Student: The target is an ABM domain-containing protein from Alphaproteobacteria, and the sequence shown may be only one domain of it. The binder is a nanobody.
Target sequence: MILIEGTVRIPPANLEKARGVMEQMIRASRAEAGCIDYAYSVDVLDPGLIRVNERWESREALAAHFKTAHMATWRSFFPELGITDRSLRLYEADPEPI
Starting nanobody: QVQLVESGGGVVQTGDSLMLSCTVSGHLSNIIRMGWFRQTPRKQREFVAAIVVDDDYTIYGNSVKGRFTVSRDNAKNMVYLRMNSLKPEDTAVYFCAVEQLVPETTRSGVIIFYWGQGTQVTVSS

Here is the predicted structure of the unmutated complex.
């Protein structure tokens, strides 16, 4: 399993402008084969901080995700939305039930 | 670090062709994708085209599909955009972009996205 987690920063005034683009990216990513989870969350104590969480079944599923137009379209909005400080990490992990 | 330098922009007429180039330099391991975006002052930045490095799979925006071709030269660390049948609505600043996975361990890494400075393309009617 591949876990991607991290944060991006957005001016809070731009959150409403960003909503439609974020929804479009999330819905399209969740429809991809091998996507286990895909989410953006606003931190309740810091409205300019968006937490990114993704889970993919395999490296191959993630490689297919990188080929999508919706990923590239989302990235194209970053300058207009003022999205900065992108800090994402990838982990190869085998989850264990608790 | 990755550095991106675009070239090949200019002023052309409707129906002309133009080729943009992007030189990719610096620490170049584990590049995932290379591509092109464009922006006008009155529009959001728009995806144009991308190439996935591992198998040269290409992706195009709807407005350019069939007219533009993205390619790369791995030996020269270059990515290209051939633009055919240019229209006034193709007038924009064109940006090169690269996405890189920088490993931290054998099982983890940081994902970094780079933009170039941009090159102006102007298509006269």
């Amino acid at each position: 399993m591949i876990l991607i987690e991290g944060t991006v920063r957005i001016p809070p005034a731009n959150l409403e402008k960003a909503r439609g683009v974020m929804e479009q990216m999330i819905r399209a990513s969740r429809a991809e084969a091998g996507c286990i989870d895909y989410a953006y969350s606003v931190d309740v104590l810091d409205p300019g901080l968006i937490r990114v969480n993704e889970r993919w079944e395999s490296r191959e599923a993630l490689a297919a995700h990188f080929k999508t137009a919706h990923m590239a379209t989302w990235r194209s909005f970053f300058p207009e939305l003022g999205i900065t400080d992108r800090s994402l990490r990838l982990y190869e992990a085998d989850p264990e039930p608790i | 670090q990755v550095q991106l330098v675009e070239s090949g922009g200019g002023v052309v007429q409707t129906g002309d062709s133009l080729m943009l180039s992007c030189t990719v330099s610096g620490h170049l391991s584990n590049i995932i994708r290379m591509g092109w975006f464009r922006q006008t002052p009155r529009k959001q930045r728009e995806f144009v085209a991308a190439i996935v490095v591992d198998d040269d799979y290409t992706i195009y925006g709807n407005s350019v599909k069939g007219r533009f071709t993205v390619s790369r030269d791995n030996a020269k660390n270059m990515v290209y955009l051939r633009m055919n049948s240019l229209k006034p609505e193709d007038t924009a600043v064109y940006f090169c972009a690269v996405e890189q996975l920088v490993p931290e361990t054998t099982r983890s890494g940081v994902i970094i996205f780079y933009w170039g400075q941009g090159t102006q393309v102007t298509v006269s009617s």
What kind of protein is this, and where does the nanobody sit?

Tutor: ABM domains take their name from antibiotic biosynthesis monooxygenases. Everything we discuss, structures and effects on binding alike, is computed; nothing has been measured. Residue numbers simply count along each chain, so they don't follow an antibody numbering scheme.

The site has two parts. One is a helical face running from the target's Phe66 to Pro79, where greasy residues (Phe66, Ala72, Phe77) mix with the positive charges of Lys67 and Arg75. The other is a strand, Leu88 to Glu92, with Arg89 on it and the acidic Asp94 just beyond.

In the starting model, the nanobody's CDR1, CDR2 and framework cover the helical face. Binder Ile32 and Arg33 meet target Phe66, while Val52, Asp55, Tyr57 and Ile59 gather around Lys67. CDR3 runs along the strand: binder Arg107, Gly109 and Ile111 form backbone hydrogen bonds with target Glu92, Leu90 and Leu88.

Student: Let me take the replacements in order. The first design carries p.Ile112Val, near the end of CDR3. How does it fare?

Tutor: It is predicted to bind more weakly, so the parent sequence stays as it is. Ile112 only grazes target Arg86, and the smaller Val112 makes no lasting contact. The salt bridge between binder Arg107 and target Asp94 also disappears from the model. These are modest changes, and they don't clearly explain the result.

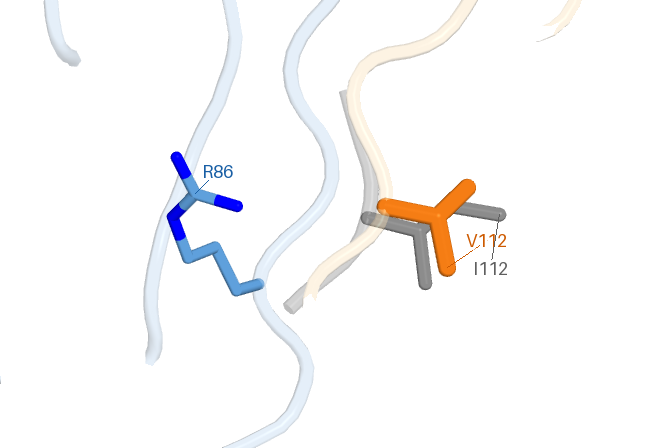
Close-up of p.Ile112Val near target Arg86, with the old side chain in gray, the new one in orange and the target in blue. These views use one predicted model apiece and draw its polar contacts as dashes; a bond that most other predictions lack is treated as absent in the text.

Student: The next design has four replacements: p.Arg33His in CDR1, p.Tyr57Ala in CDR2, and p.Ser108Asp and p.Gly109Thr in CDR3.

Tutor: Predicted affinity is lower, and the parent sequence is kept. Arg33 gives up its side-chain hydrogen bond to the backbone of target Phe66, and His33 merely brushes Arg75. Ala57 hardly reaches Lys67, Asp108 loses Tyr91, and Thr109 loses the backbone hydrogen bond with Leu90. The whole binder shifts, and its Arg45 picks up a salt bridge with target Glu80. Losing so many contacts together plausibly costs more than that gains, but no single replacement can be blamed.

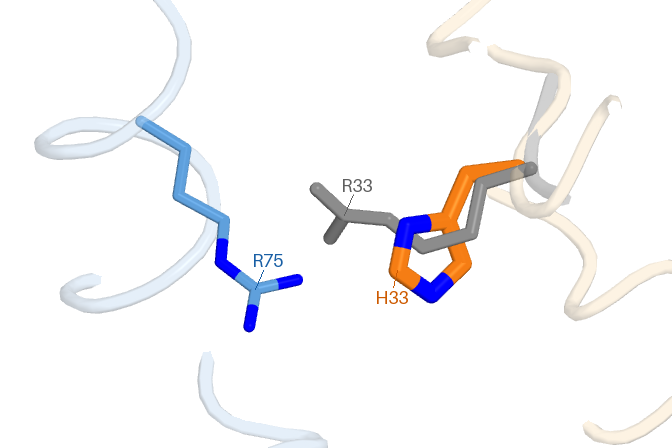
Close-up of p.Arg33His near target Arg75, with the old binder laid onto the new pose.

Student: Now p.Tyr57Gln alone, in CDR2. Tyr57 lies against target Lys67, doesn't it?

Tutor: It does, and this replacement is expected to hurt binding badly. The parent sequence remains unchanged. The model finds no placement it can trust for the variant, so its contacts can't be read. Gln is polar and has no aromatic ring, so a likely reason is the loss of the broad ring that covers the long side chain of Lys67.

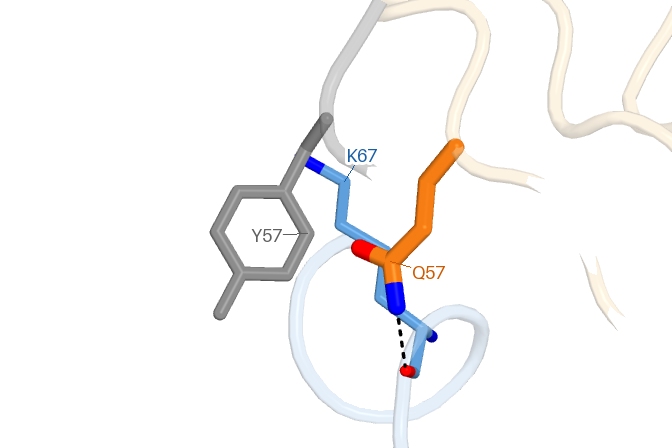
Close-up of p.Tyr57Gln beside target Lys67.

Student: And p.Tyr57Val, which puts a greasy side chain at the same position?

Tutor: The predicted effect is strongly negative, and the parent sequence stands. Again the variant has no dependable modelled position. Val is hydrophobic but small and not aromatic, so greasiness alone seems not to replace the tyrosine ring.

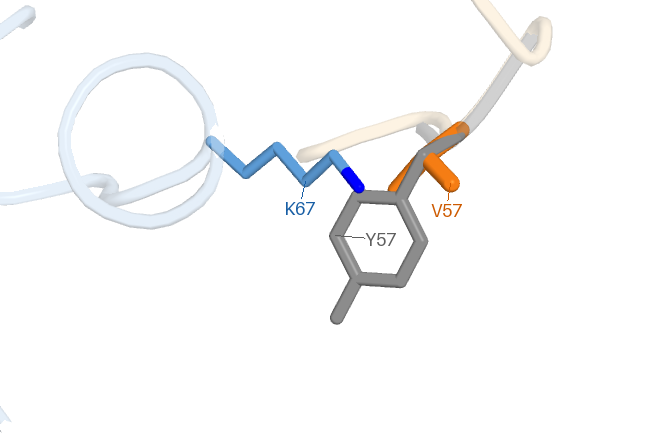
Close-up of p.Tyr57Val beside target Lys67.

Student: Next is p.Ile59Glu, also in CDR2. Ile59 rests against target Lys67 and Ala69, and a glutamate would bring a negative charge near that lysine.

Tutor: It is predicted to impair binding severely, and the parent sequence is retained. The opposite charge might look attractive, but the model can't place this variant reliably. My inference is that a charged group is a poor substitute for a greasy one here, where Ile59 also meets the small, nonpolar Ala69.

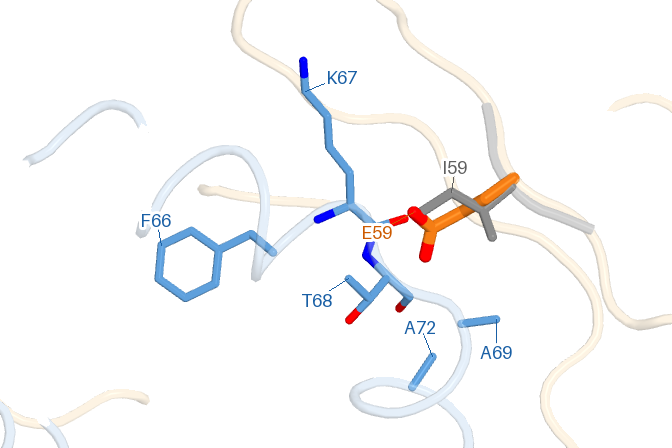
Close-up of p.Ile59Glu around target Phe66, Lys67, Thr68, Ala69 and Ala72, with the variant laid onto the earlier design's pose.

Student: The next design pairs p.Arg33Trp in CDR1 with p.Val52Ile in CDR2. Arg33 is bonded to the backbone of target Phe66, and Val52 touches Lys67.

Tutor: This pair is predicted to bind more tightly, and it becomes the new parent sequence. Trp33 leaves Phe66 and lies against target Arg75. Ile52 keeps Lys67 and adds Phe66. Nearby, binder Phe37 reaches Arg75 and Gln44 reaches Glu80. Larger, greasier side chains probably suit this mixed surface, although the two replacements are not separated.

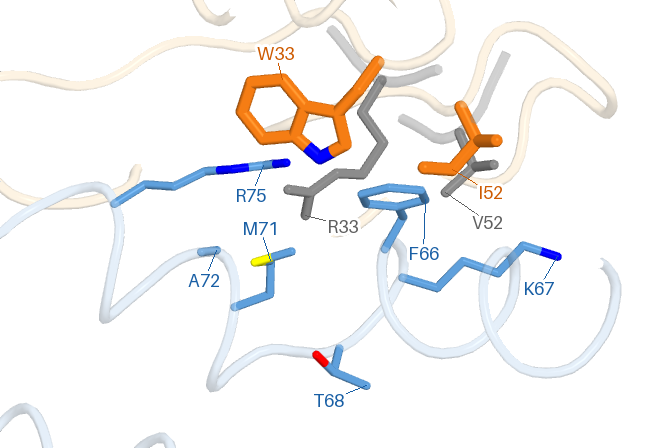
Close-up of p.Arg33Trp and p.Val52Ile with target Phe66, Lys67, Thr68, Met71, Ala72 and Arg75.

Student: On that parent, a design combines p.Ile52Thr in CDR2 with p.Arg107Lys, p.Ser108Lys and p.Phe113Trp in CDR3.

Tutor: Predicted affinity is far lower, so the parent sequence carries on unchanged. Thr52 hardly meets Lys67 and loses Phe66. Lys107 keeps its backbone hydrogen bond with target Glu92, but not the salt bridge with Asp94 or the side-chain bond to Glu92's backbone. Lys108 still lies against Tyr91, while Trp113 trades Arg75 for Phe78 and Arg86. The smaller, more polar Thr52 may contribute, but the four effects can't be told apart.

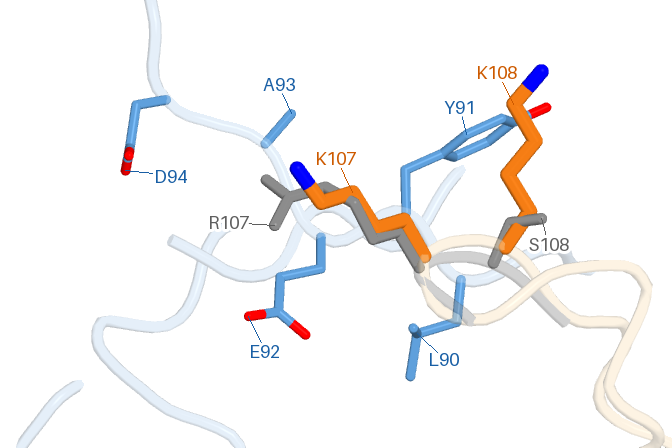
Close-up of p.Arg107Lys and p.Ser108Lys along target Leu90, Tyr91, Glu92, Ala93 and Asp94.

Student: What about p.Val110Glu? Val110 is in CDR3, against target Arg89.

Tutor: It is predicted to improve binding, and Glu110 joins the parent sequence. Glu110 makes only light contact with target Leu88 and Arg89, so the gain doesn't come from closer packing. A negative charge near the positive Arg89 is a reasonable explanation, though the model shows no salt bridge between them.

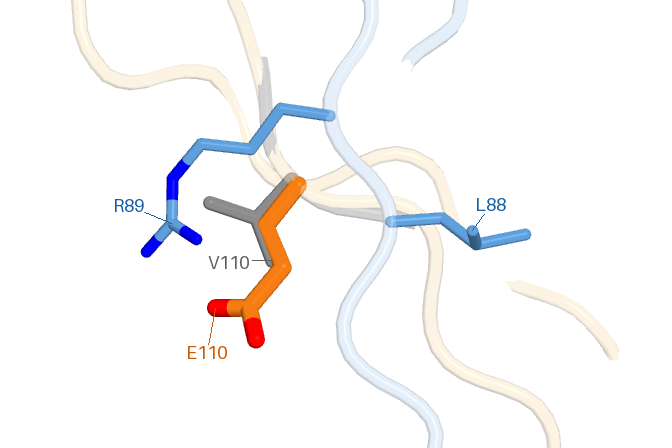
Close-up of p.Val110Glu near target Leu88 and Arg89.

Student: Then p.Ile111Leu, the neighbouring CDR3 residue. Ile111 touches target Ile4 and Leu90 and shares a backbone hydrogen bond with Leu88.

Tutor: The predicted effect is positive, and Leu111 is carried forward in the parent sequence. The contact with Ile4 and the backbone bond with Leu88 both survive. The contact with Leu90 goes, as does the one between binder Trp33 and target Arg75. On contacts alone this looks like a loss, so they don't explain the improvement.

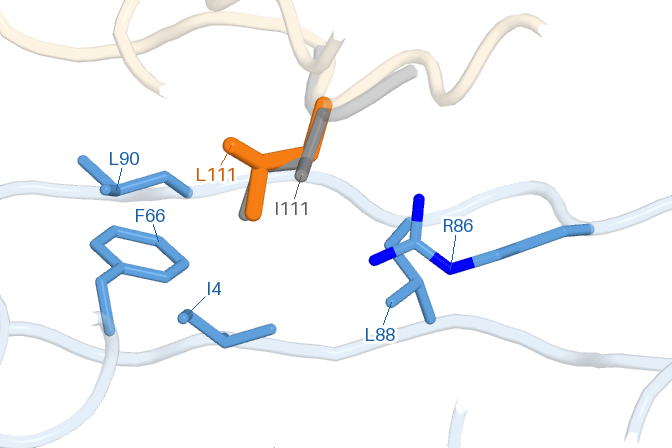
Close-up of p.Ile111Leu among target Ile4, Phe66, Arg86, Leu88 and Leu90.

Student: Another group of four: p.Ile52Asp in CDR2, with p.Glu99Leu, p.Arg107Lys and p.Ser108Ala in CDR3.

Tutor: This design is predicted to bind much more weakly, and the parent sequence holds. In the parent, Ile52 covers target Phe66 and Lys67, Glu99 forms salt bridges with Arg75 and Arg86, Arg107 holds Glu92 and Asp94, and Ser108 touches Tyr91. The variant has no trustworthy placement, so what replaces those contacts is unknown. Leu99 can't carry the charge that Glu99 offers two arginines, which may matter, but the group hides each replacement's share.

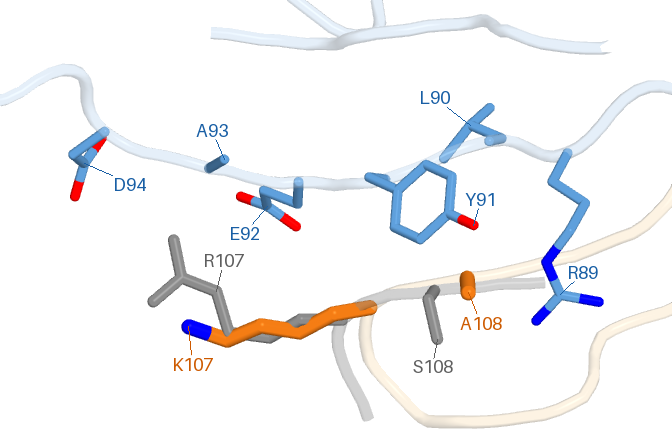
Close-up of p.Arg107Lys and p.Ser108Ala along target Arg89, Leu90, Tyr91, Glu92, Ala93 and Asp94.

Student: Next, p.Gly109Val by itself. Gly109 pairs with target Leu90 through its backbone.

Tutor: It is expected to hurt binding a great deal, and the parent sequence keeps its glycine. The backbone bond with Leu90 actually remains. What goes is next door: binder Arg107 loses both its hydrogen bonds to Glu92, and Leu101 loses Leu90. Glycine has no side chain, so the added bulk of valine probably disturbs the neighbouring contacts.

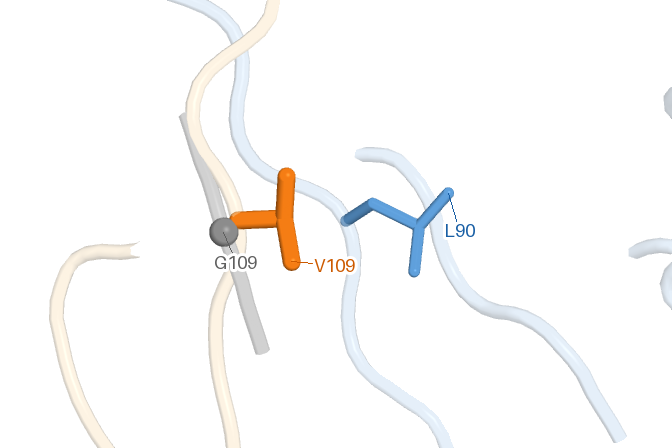
Close-up of p.Gly109Val at target Leu90.

Student: How does p.Leu28Ile in CDR1 do? Leu28 has no lasting contact with the target.

Tutor: The predicted effect is close to neutral, and the parent sequence stays put. Ile28 has no lasting contact either. Two greasy residues of the same size are exchanged away from the interface, so little change is unsurprising.

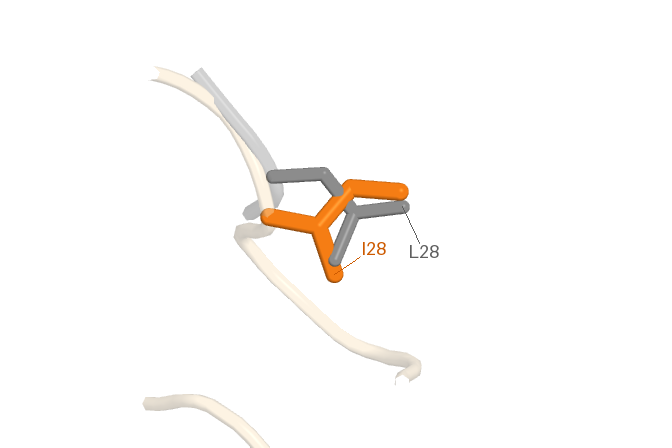
Close-up of p.Leu28Ile, with no target residue near enough to be drawn.

Student: And p.Asp54Glu in CDR2, another residue without a steady partner on the target?

Tutor: Predicted affinity hardly moves, and the parent sequence is not updated. The longer Glu54 just reaches target Ala63. The charge is the same as before, and a light touch on a small nonpolar residue probably offers little.

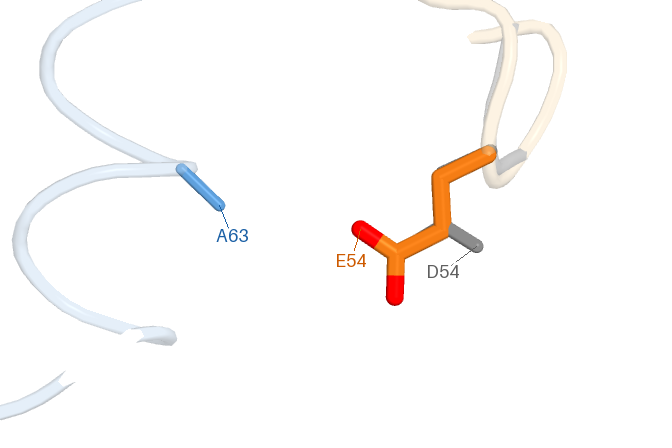
Close-up of p.Asp54Glu near target Ala63.

Student: Now p.Pro103Arg in CDR3, which places a positive charge where proline had no steady contact.

Tutor: Binding is predicted to be about as strong as before, so the parent sequence retains Pro103. Arg103 forms a salt bridge with target Glu92, but it also sits close to Arg59, which has the same charge. Elsewhere, binder Leu101 loses Leu90 and Glu104 loses its packing against Arg89. The attraction and these costs may roughly cancel.

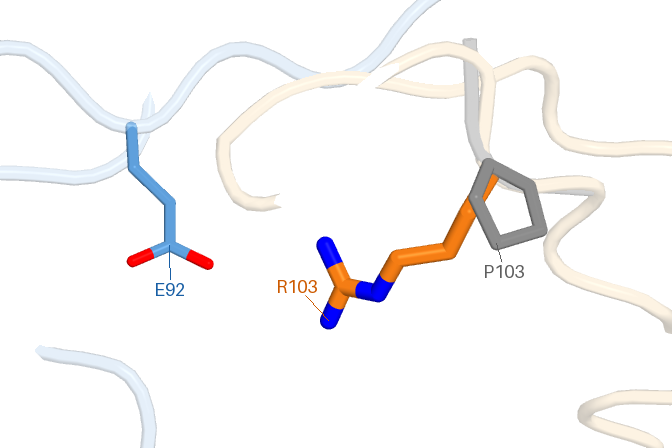
Close-up of p.Pro103Arg with target Glu92.

Student: The following design brings back p.Asp54Glu and p.Pro103Arg, together with p.Val53Pro in CDR2 and p.Thr106Pro in CDR3.

Tutor: Together they are predicted to improve binding, and all four enter the parent sequence. Arg103 again bridges to target Glu92 near the like-charged Arg59, and Glu54 lightly touches Ala63. Pro53 has no steady contact, and Pro106 only skims Glu92. Binder Glu104 again loses its packing against Arg89. Since Glu54 and Arg103 each do little alone, the gain may depend on the prolines or on the combination. The contacts don't say which.

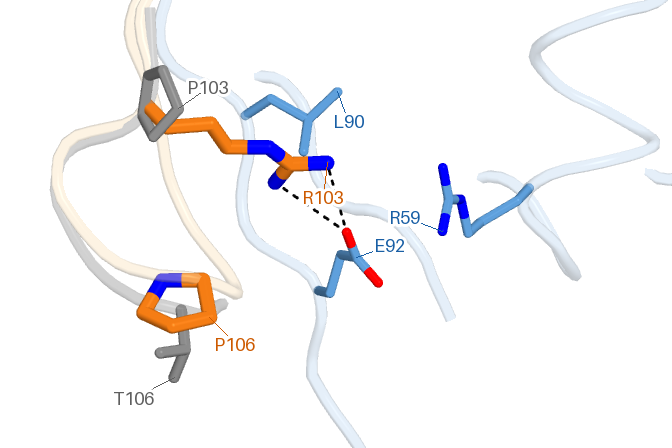
Close-up of p.Pro103Arg and p.Thr106Pro with target Arg59, Leu90 and Glu92.

Student: Next, p.Arg107Ser alone. In the parent, Arg107 has a salt bridge with target Asp94 and several contacts with Glu92.

Tutor: Predicted affinity stays about level, and the parent sequence keeps Arg107. Ser107 is too short to hold the salt bridge and also loses the side-chain bond to Glu92's backbone. It does keep the backbone-to-backbone hydrogen bond with Glu92. That suggests the backbone contact matters more here than the arginine side chain, however busy that side chain looks.

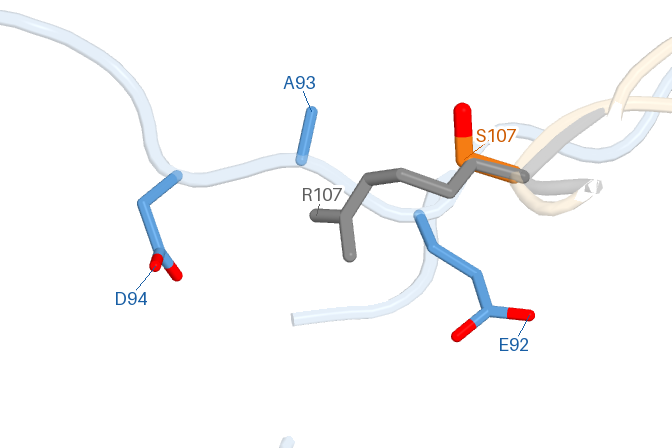
Close-up of p.Arg107Ser with target Glu92, Ala93 and Asp94.

Student: What happens when p.Tyr57Val in CDR2 is combined with p.Gly109Asn in CDR3?

Tutor: The pair is predicted to impair binding strongly, and the parent sequence is unchanged. Here the model does show Val57 against target Lys67, and Asn109 keeps the backbone bond with Leu90. However, binder Ile52 loses Phe66, and Arg103 loses its salt bridge with Glu92. Binder Glu104 and Glu110 gain contact with Arg89, apparently without making up the difference. The lost tyrosine ring is a likely factor, since Val57 alone also does badly; the share due to Asn109 is unclear.

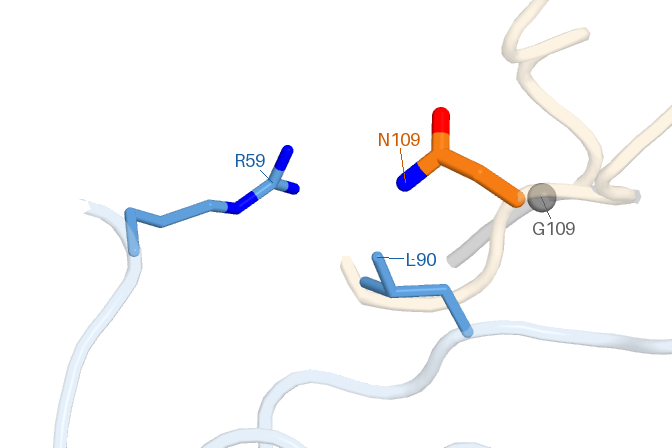
Close-up of p.Gly109Asn near target Arg59 and Leu90.

Student: Another CDR3 pair: p.Arg107Trp with p.Phe113Ser. Phe113 lies against target Arg75.

Tutor: It is predicted to bind far more weakly, so the parent sequence stays. Trp107 keeps the backbone bond and the packing with Glu92, but loses the salt bridge with Asp94. Ser113 forms hydrogen bonds with Arg75 and Arg86 in place of the ring's packing. Farther away, binder Arg45 loses its backbone bond to Ser76, Ile52 loses Phe66 and Trp115 loses Pro79. Giving up the large aromatic Phe113 may be costly, but the pair leaves that unproven.

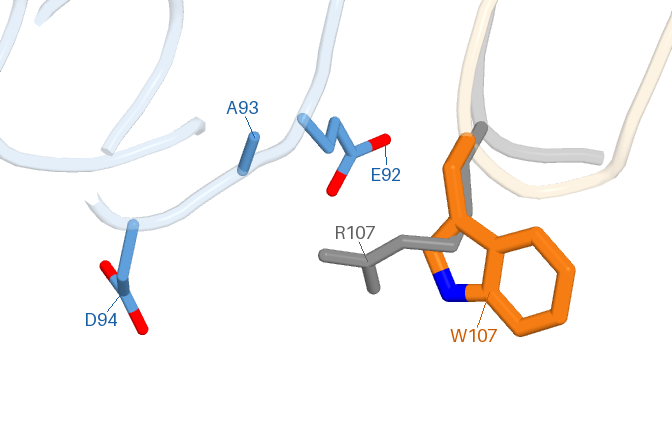
Close-up of p.Arg107Trp with target Glu92, Ala93 and Asp94.

Student: And the design with p.Trp33Leu in CDR1 plus p.Glu104Pro, p.Leu111Ile and p.Phe113Ile in CDR3?

Tutor: The predicted effect is strongly negative, and the parent sequence is kept. The binder settles in a different pose. Trp33, which in this parent bonds to the backbone of target Phe66 and packs against its ring, becomes a Leu33 that barely meets Ala72 and Arg75. Pro104 can't form the salt bridge with Arg89. Ile111 moves from Ile4 and Leu88 to Arg75 and Phe78, and Ile113 moves from Arg75 to Ser76 and Pro79. Losing two aromatic rings and a charge plausibly hurts, but the shares can't be divided.

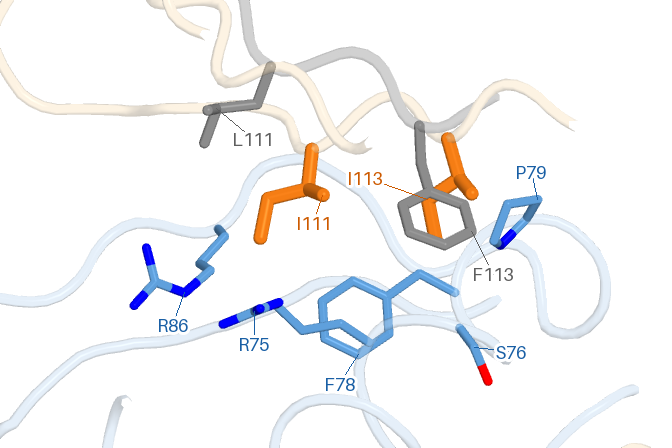
Close-up of p.Leu111Ile and p.Phe113Ile around target Arg75, Ser76, Phe78, Pro79 and Arg86, with the old binder laid onto the new pose.

Student: Which sequence is the overall best, then?

Tutor: It is the parent with Trp33, Ile52, Pro53, Glu54, Arg103, Pro106, Glu110 and Leu111, and its predicted affinity is far higher than that of the starting nanobody.
Best design: QVQLVESGGGVVQTGDSLMLSCTVSGHLSNIIWMGWFRQTPRKQREFVAAIIPEDDYTIYGNSVKGRFTVSRDNAKNMVYLRMNSLKPEDTAVYFCAVEQLVRETPRSGELIFYWGQGTQVTVSS

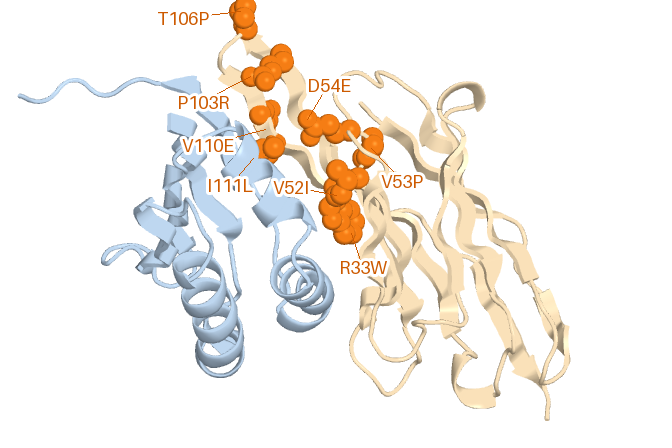
The whole final complex, with the target in pale blue, the binder in pale orange and the side chains that differ from the start as orange spheres.

Student: What does this target want from a binder?

Tutor: On the helical face, the predictions favor broad, greasy cover. Tyr57 over target Lys67 has the clearest support: Gln and Val each do badly alone. Ile59 should stay hydrophobic, since Glu is predicted to be very harmful. Trp33 and Ile52 are favored as a pair around Phe66 and Lys67, and every group that replaces either one fares worse. Phe113, against Arg75, probably wants to stay aromatic, though it is only ever changed alongside other residues.

Along the strand, the predictions favor backbone pairing with little crowding. Gly109 should stay glycine: Val is harmful alone, and Thr and Asn appear only in weaker groups. At position 107 the side chain looks negotiable, because Ser does about as well as Arg while keeping the backbone bond to Glu92. Leu is favored over Ile at position 111, and Ile over Val at 112, for reasons the contacts leave open.

Charge helps where it faces its opposite. Glu110 near Arg89 is favored on its own, while Glu99 and Glu104 form salt bridges with target arginines but are tested only in groups. Arg103 meets Glu92 but also crowds Arg59, and alone it brings no clear gain. So the things to avoid are a charge in the greasy patch at Ile59, a small or nonaromatic residue at Tyr57, and added bulk at Gly109.